Q: The target is peptidyl-tRNA hydrolase: MVLVARKDLKLSAGKLAVQCAHAATSCTLVATRNEKRLFERWKNNGARKICLQVDNLQSLQVIAGQAQSANLITHIVKDAGHTEIPPGTVTVLGIGPGPRRSIDAIVRELKPY

The starting binder is a nanobody: QVQLVESGGGLVQAGGSLRLSCAASGYTSSLRLEGWYRQAPGKERELVAGIIVSSGTTYYADSVKGRFTISRDNAKNTVYLQMNSLKPEDTAVYYCAASSSRDYRIDYWGQGTQVTVSS

Predicted structure:
Amino acid sequence: MVLVARKDLKLSAGKLAVQCAHAATSCTLVATRNEKRLFERWKNNGARKICLQVDNLQSLQVIAGQAQSANLITHIVKDAGHTEIPPGTVTVLGIGPGPRRSIDAIVRELKPY
Amino acid sequence: QVQLVESGGGLVQAGGSLRLSCAASGYTSSLRLEGWYRQAPGKERELVAGIIVSSGTTYYADSVKGRFTISRDNAKNTVYLQMNSLKPEDTAVYYCAASSSRDYRIDYWGQGTQVTVSS
């Protein structure tokens, strides 16, 4: 599973952690319903996650579009407006769990957060 | 360093079709990605479609999948967006976009072309 966060929002560590948790929870729930074999394999191998960064919304949308077109599990997190940023702001994209080669083809050039 | 010029916008009835073109000039050998974004009044600029220059891989926003087709003529450095089955909600300014960045950061934007879909 890959989590892609917007660097331009300059989220605090606590906010980033919660936004990433929303993405991971939503992607995992989809996997339990639609990709049970991939879910069990990923879960049994430590439910591995990596957080990557993009500079802005437009770059996040490129990554999301590629993942959606590859039929990967995706979830876009929008902030509920409890703190730092306006309500409805796109913060984190979750991708997977899914085939490592398919995910890597989309995200391998992205920097760690 | 790279200039993008859109053409082909206009007014069309719902269910109709338009084809947008984006000609790239300048240091086009650096481009890794070309694509289309759109912006309706009061909304943020959103992805429509894109193409990875090296592989020819295309991708689409869910809202246009099956209706829009992106293509690239490598010899002309021109990207096309074929828009079929147009709906009033497709009304926006359409921007050509390009990236020379490894992480597909959008580095270049065109001036925009208006697409208006009447019911």

With residues numbered sequentially along each chain, how does it sit?

A: It lies against a helical stretch of the target, from L57 to S69. The binder's L33, Y59 and Y104 gather around target V62, while its framework residues Y37, L47 and W109 meet target Q58 and Q61. Its CDR3 reaches the target's loop residues D55 and E109. All structures and outcomes here come from computation, not experiment.

Q: In CDR3, R105 rests against target D55 and forms a salt bridge with it. Is R105->K predicted to bind better, worse or the same?

A: Worse, so it is dropped. Lysine only grazes target D55 and S59. It keeps the charge, but probably lacks the reach and the broad hydrogen-bonding head of arginine.

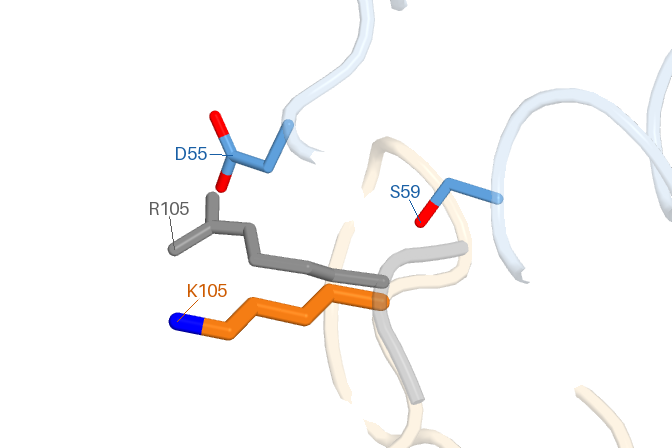
R105->K near target D55 and S59, with the old side chain gray, the new one orange and target residues blue. Here and below, any dashes link polar atoms that lie close in one sampled model; the description keeps to bonds found in a majority of the models.

Q: Does R105->Y, replacing the same salt-bridging arginine, improve predicted affinity?

A: No, it drops sharply. The mutant has no reliable pose, so its contacts are unknown. A rigid, uncharged ring may be a poor partner for the target's aspartate.

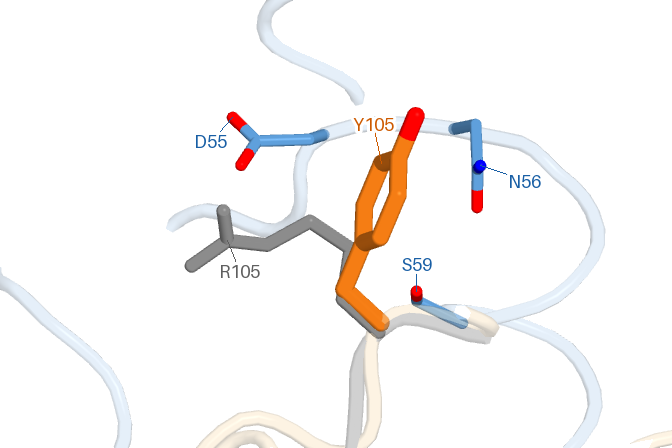
R105->Y with target D55, N56 and S59.

Q: Y59 in CDR2 lies against target V62, G65 and Q66. How does Y59->F alter the modelled interaction?

A: It is enhanced, and this mutant becomes the parent sequence. Phenylalanine covers the same three residues, and the backbone of binder R105 gains a hydrogen bond to target S59. The patch seems to want a nonpolar surface, with no need for the hydroxyl.

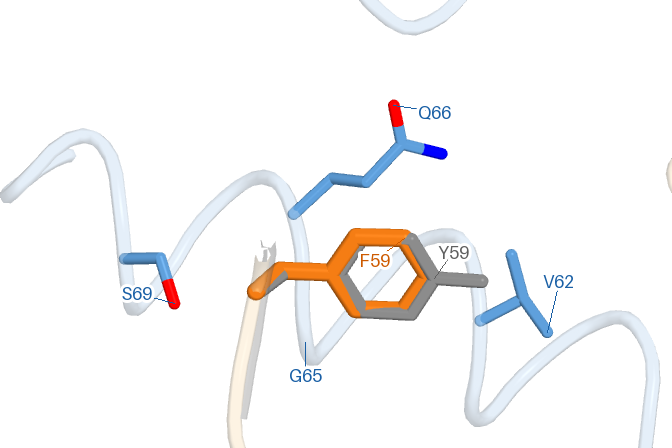
Y59->F with target V62, G65, Q66 and S69.

Q: F59 covers that patch, R105 has its salt bridge, and D103 in CDR3 hydrogen-bonds to the backbone of target D55 despite their like charges. What is the expected effect of F59->Y + D103->R + R105->S?

A: Unfavourable: predicted binding suffers. Tyrosine no longer reaches target Q66, serine only brushes target D55 and S59, and R103 turns to target E109 and K111. The restored hydroxyl and the lost salt bridge could both contribute.

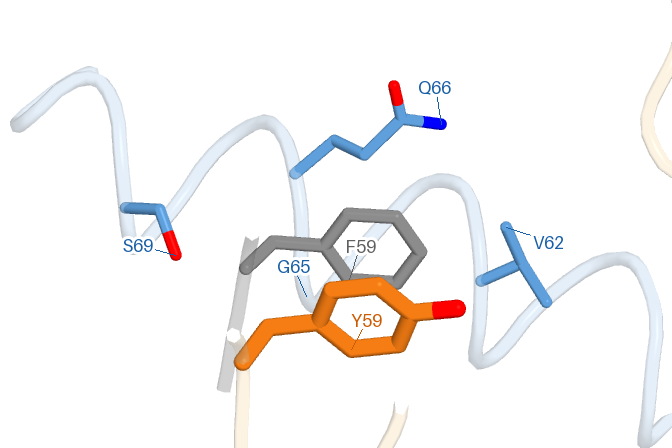
F59->Y with target V62, G65, Q66 and S69.

Q: In which direction does D103->R alone push predicted binding, given that aspartate's position beside target D55?

A: It stays about put. R103 lies against target E109 and K111 and hydrogen-bonds to the E109 backbone. However, it is near the positive charge of K111, and binder R32 loses a salt bridge to target E109. Gains and losses may cancel.

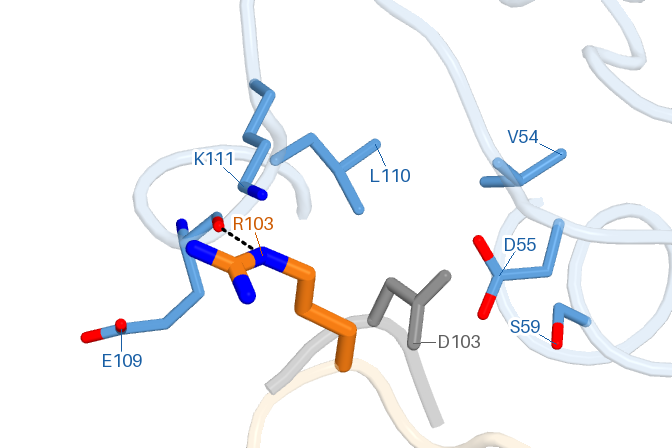
D103->R with target D55, E109, L110 and K111.

Q: R32 in CDR1 pairs with target E109, D103 adjoins target D55, and Y104 in CDR3 rests on target V62. Is R32->N + D103->M + Y104->Q predicted to be enhancing, neutral or detrimental?

A: Roughly neutral. N32 and M103 make no lasting contact, while Q104 settles on target I63. Elsewhere, binder E44 gains a salt bridge to target R6, which may offset the losses. The parent sequence is unchanged.

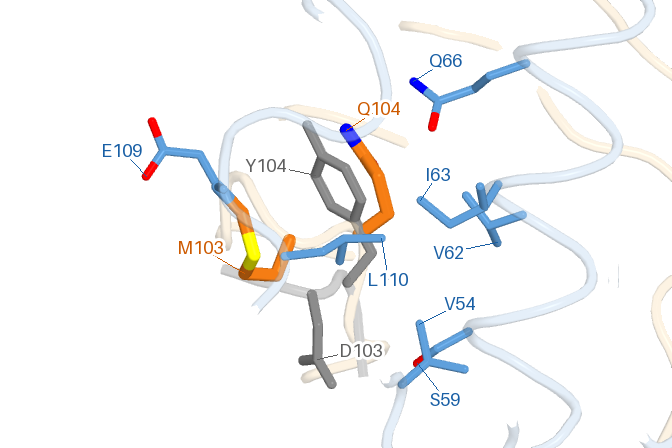
Y104->Q + D103->M with target V62, I63, Q66 and E109.

Q: I106 in CDR3 only skims target Q58. Does I106->L come out better, worse or the same in the predictions?

A: About the same, so isoleucine stays. Leucine sits more fully against target Q58, but the extra contact brings no clear benefit.

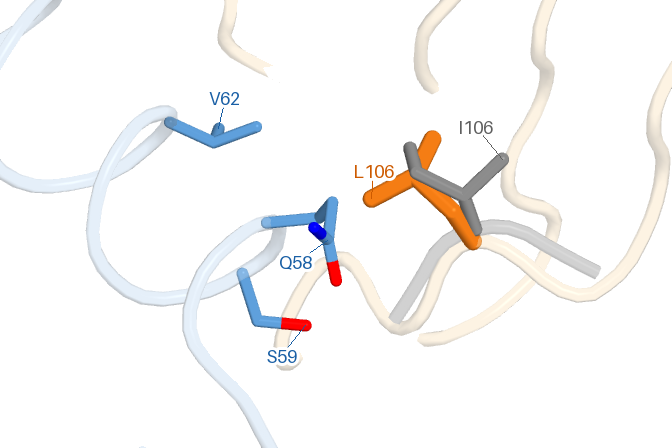
I106->L with target Q58, S59 and V62.

Q: R105 pairs with target D55, and its backbone bonds to target S59. Does R105->Q raise predicted affinity?

A: No, it falls. Glutamine still touches target D55 and hydrogen-bonds to it, but the salt bridge and the backbone bond are gone, as is binder R32's bridge to target E109. A neutral hydrogen bond seems a weak replacement for the charge pair.

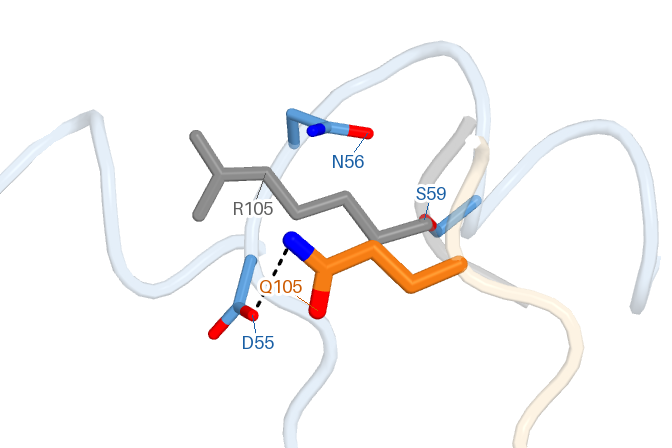
R105->Q with target D55, N56 and S59.

Q: How does D103->T, replacing the acid next to target D55, change the modelled interaction?

A: It leaves it essentially unaltered. Threonine rests on target E109 and L110. The like-charge pairing goes, but so do the bond to the D55 backbone and binder R32's salt bridge, so this may be another even trade.

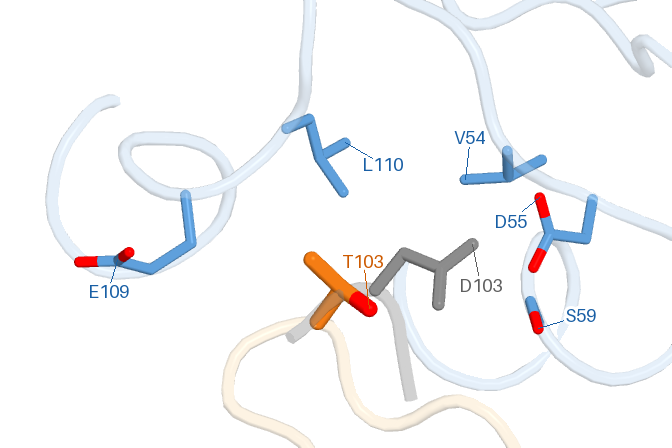
D103->T with target D55, E109 and L110.

Q: R32 and R105 form salt bridges to target E109 and D55, and I106 grazes target Q58. What is the computed effect of R32->F + R105->K + I106->V?

A: Neutral, and none is kept. F32 has no stable contact, K105 lightly touches target D55, N56 and S59, and V106 still grazes target Q58. New contacts, including binder L47 on target V62 and a backbone bond from binder Y104 to target S59, may compensate for both lost bridges.

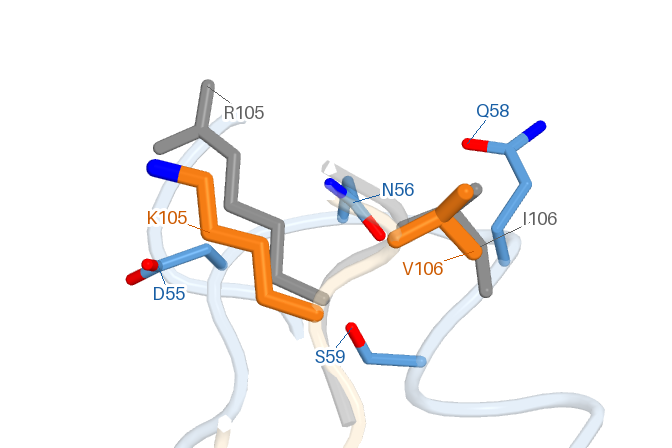
R105->K + I106->V with target D55, N56, Q58 and S59.

Q: F59 sits on target V62, G65 and Q66. Which way does F59->L move predicted binding?

A: Upward, making this the parent sequence. Leucine covers the same residues. Binder E44 gains a salt bridge to target R6 and the backbone of binder R45 bonds to target Q58, while binder R32 and Y60 lose their polar links. A smaller nonpolar side chain may fit better where glycine leaves the helix surface flat.

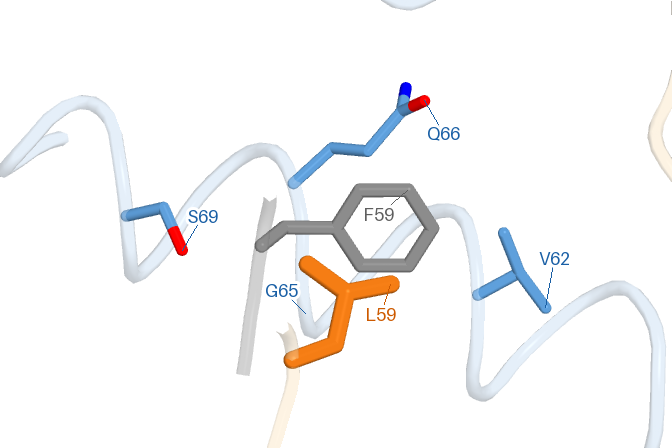
F59->L with target V62, G65, Q66 and S69.

Q: Y104 now lies on target V62 and Q66, with its backbone bonded to target S59. Is Y104->I expected to be enhancing, neutral or detrimental?

A: Strongly detrimental, and no dependable pose emerges. A short, branched side chain may be unable to span the surface that tyrosine covers.

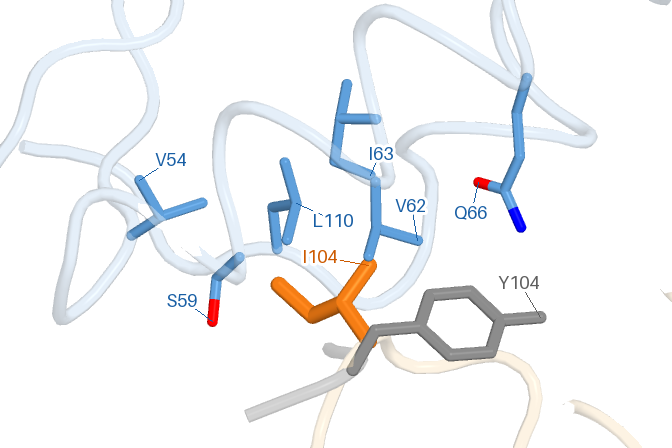
Y104->I with target S59, V62, I63 and Q66.

Q: R32 now has no steady contact, while L59 and Y104 both touch target V62 and Q66. Is R32->Y + L59->F + Y104->I predicted to be better, worse or the same?

A: Worse. Y32 has no steady contact either, and F59 covers the usual patch. I104 keeps target V62 and the backbone bond but loses Q66, and binder L33 and I52 also lose contact with that helix. Thinner packing is a plausible cause, though the substitutions cannot be separated.

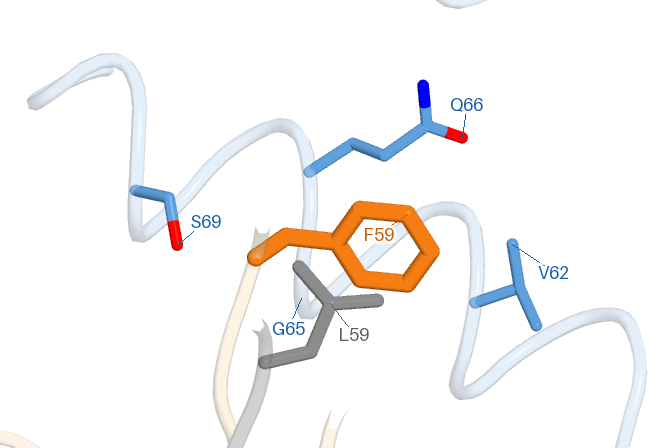
L59->F with target V62, G65, Q66 and S69.

Q: R105 still forms its salt bridge with target D55. Does R105->W improve modelled affinity?

A: No, it drops steeply, with no trustworthy pose. As with tyrosine, a bulky ring without charge probably suits this acidic spot poorly.

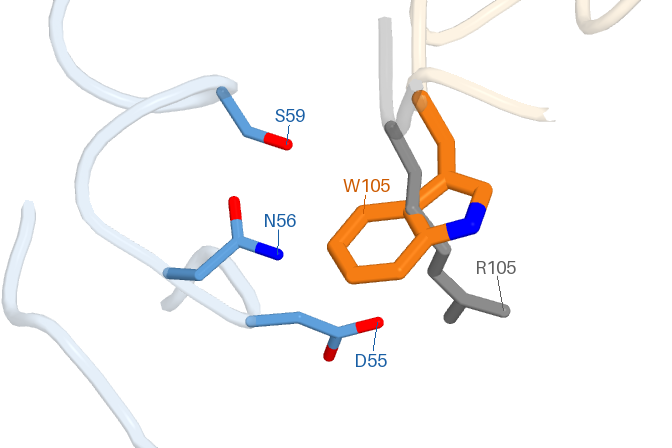
R105->W laid onto the earlier design's pose, with target D55, N56 and S59.

Q: I106 lightly touches target Q58 and S59. How does I106->L alter the predicted interaction in the present parent sequence?

A: It is greatly diminished. Leucine again sits against target Q58, and the contacts do not explain the drop. The same substitution is neutral with phenylalanine at binder position 59, so its effect appears to depend on the background.

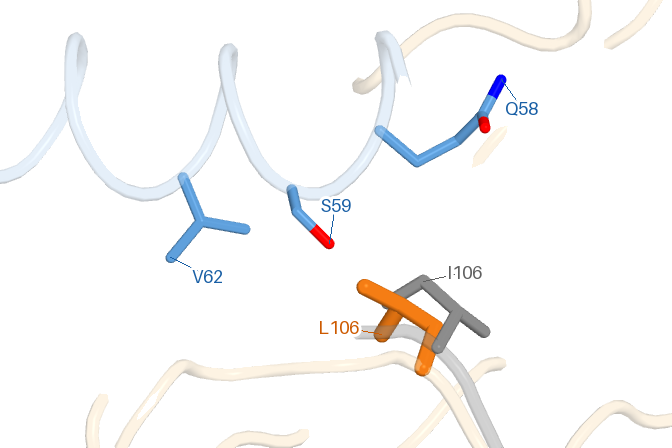
I106->L with target Q58, S59 and V62.

Q: R32 has no lasting contact, D103 sits near the like charge of target D55, and R105 pairs with that aspartate. What is the predicted effect of R32->Y + D103->R + R105->K?

A: Favourable: binding is expected to improve, and this becomes the parent sequence. R103 lies along target E109, L110 and K111, bonding to the E109 backbone, and binder Y104 adds contact with target I63. Y32 makes no steady contact, and K105 only brushes target D55 and S59. The broader hold on the loop may outweigh the lost salt bridge. Yet in earlier backgrounds D103->R alone is neutral and R105->K alone is worse, so the credit belongs to the combination.

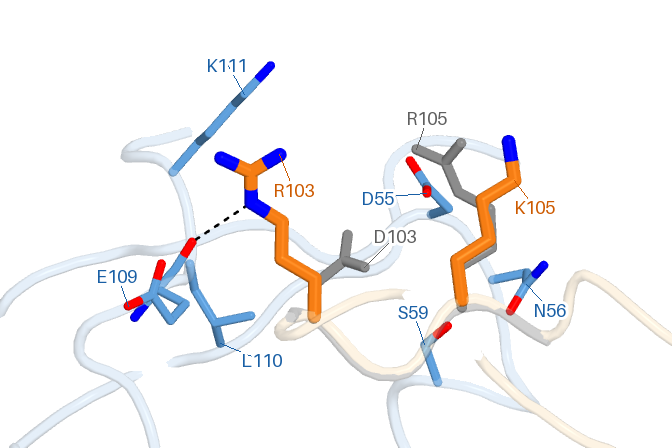
D103->R + R105->K with target D55, S59, E109, L110 and K111.

Q: I106 remains in slight contact with target Q58 and S59. Where does I106->R send predicted binding?

A: Far downward, and the mutant has no convincing pose. A long, charged side chain may be hard to accommodate here, especially in a CDR3 already rich in positive charge.

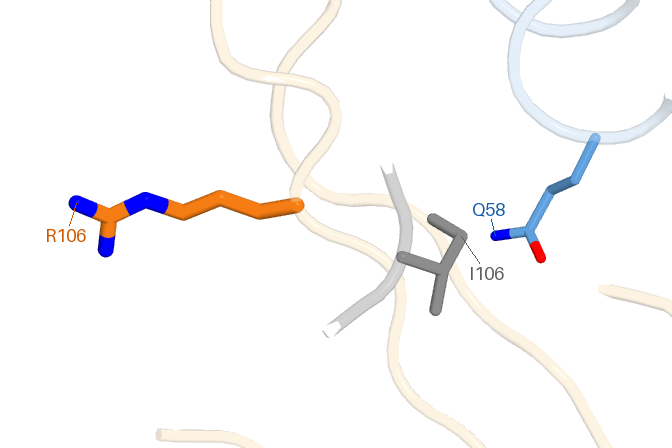
I106->R with target Q58.

Q: Which design is best overall?

A: The one carrying R32->Y + Y59->L + D103->R + R105->K: QVQLVESGGGLVQAGGSLRLSCAASGYTSSLYLEGWYRQAPGKERELVAGIIVSSGTTLYADSVKGRFTISRDNAKNTVYLQMNSLKPEDTAVYYCAASSSRRYKIDYWGQGTQVTVSS

It is predicted to bind far better than the starting design, with a confidently modelled interface.

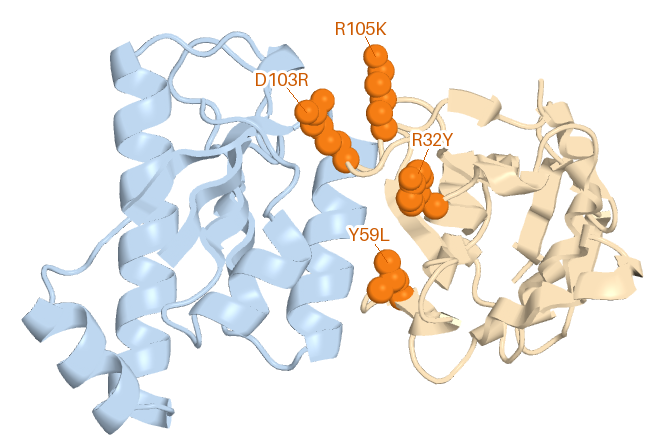
The final complex, with the target pale blue, the binder pale orange and side chains that differ from the start as orange spheres.

Q: What does this target want from a binder?

A: The predictions favor nonpolar cover over the target's helix at V62, G65 and Q66. At binder position 59, leucine does better than phenylalanine, which does better than tyrosine. Binder L33, I52 and Y104 complete that cover. Tyrosine is the safest choice at 104, where glutamine is tolerated in one combination and both isoleucine mutants fare worse.

The binder's framework also carries much of the interface, although it is never varied: Y37, R45 and W109 meet target Q58, L47 meets target Q61, and E44 pairs with target R6.

In CDR3, the predictions favor a positive side chain at 105, near target D55. Arginine beats every single substitution tried, while lysine is part of a gain only alongside Y32 and R103, the latter lying along target E109 to K111. Position 32 accepts varied side chains in combinations. The changes to avoid are aromatic rings or glutamine at 105, isoleucine at 104, and arginine at 106, where even leucine is a risk and isoleucine is best kept.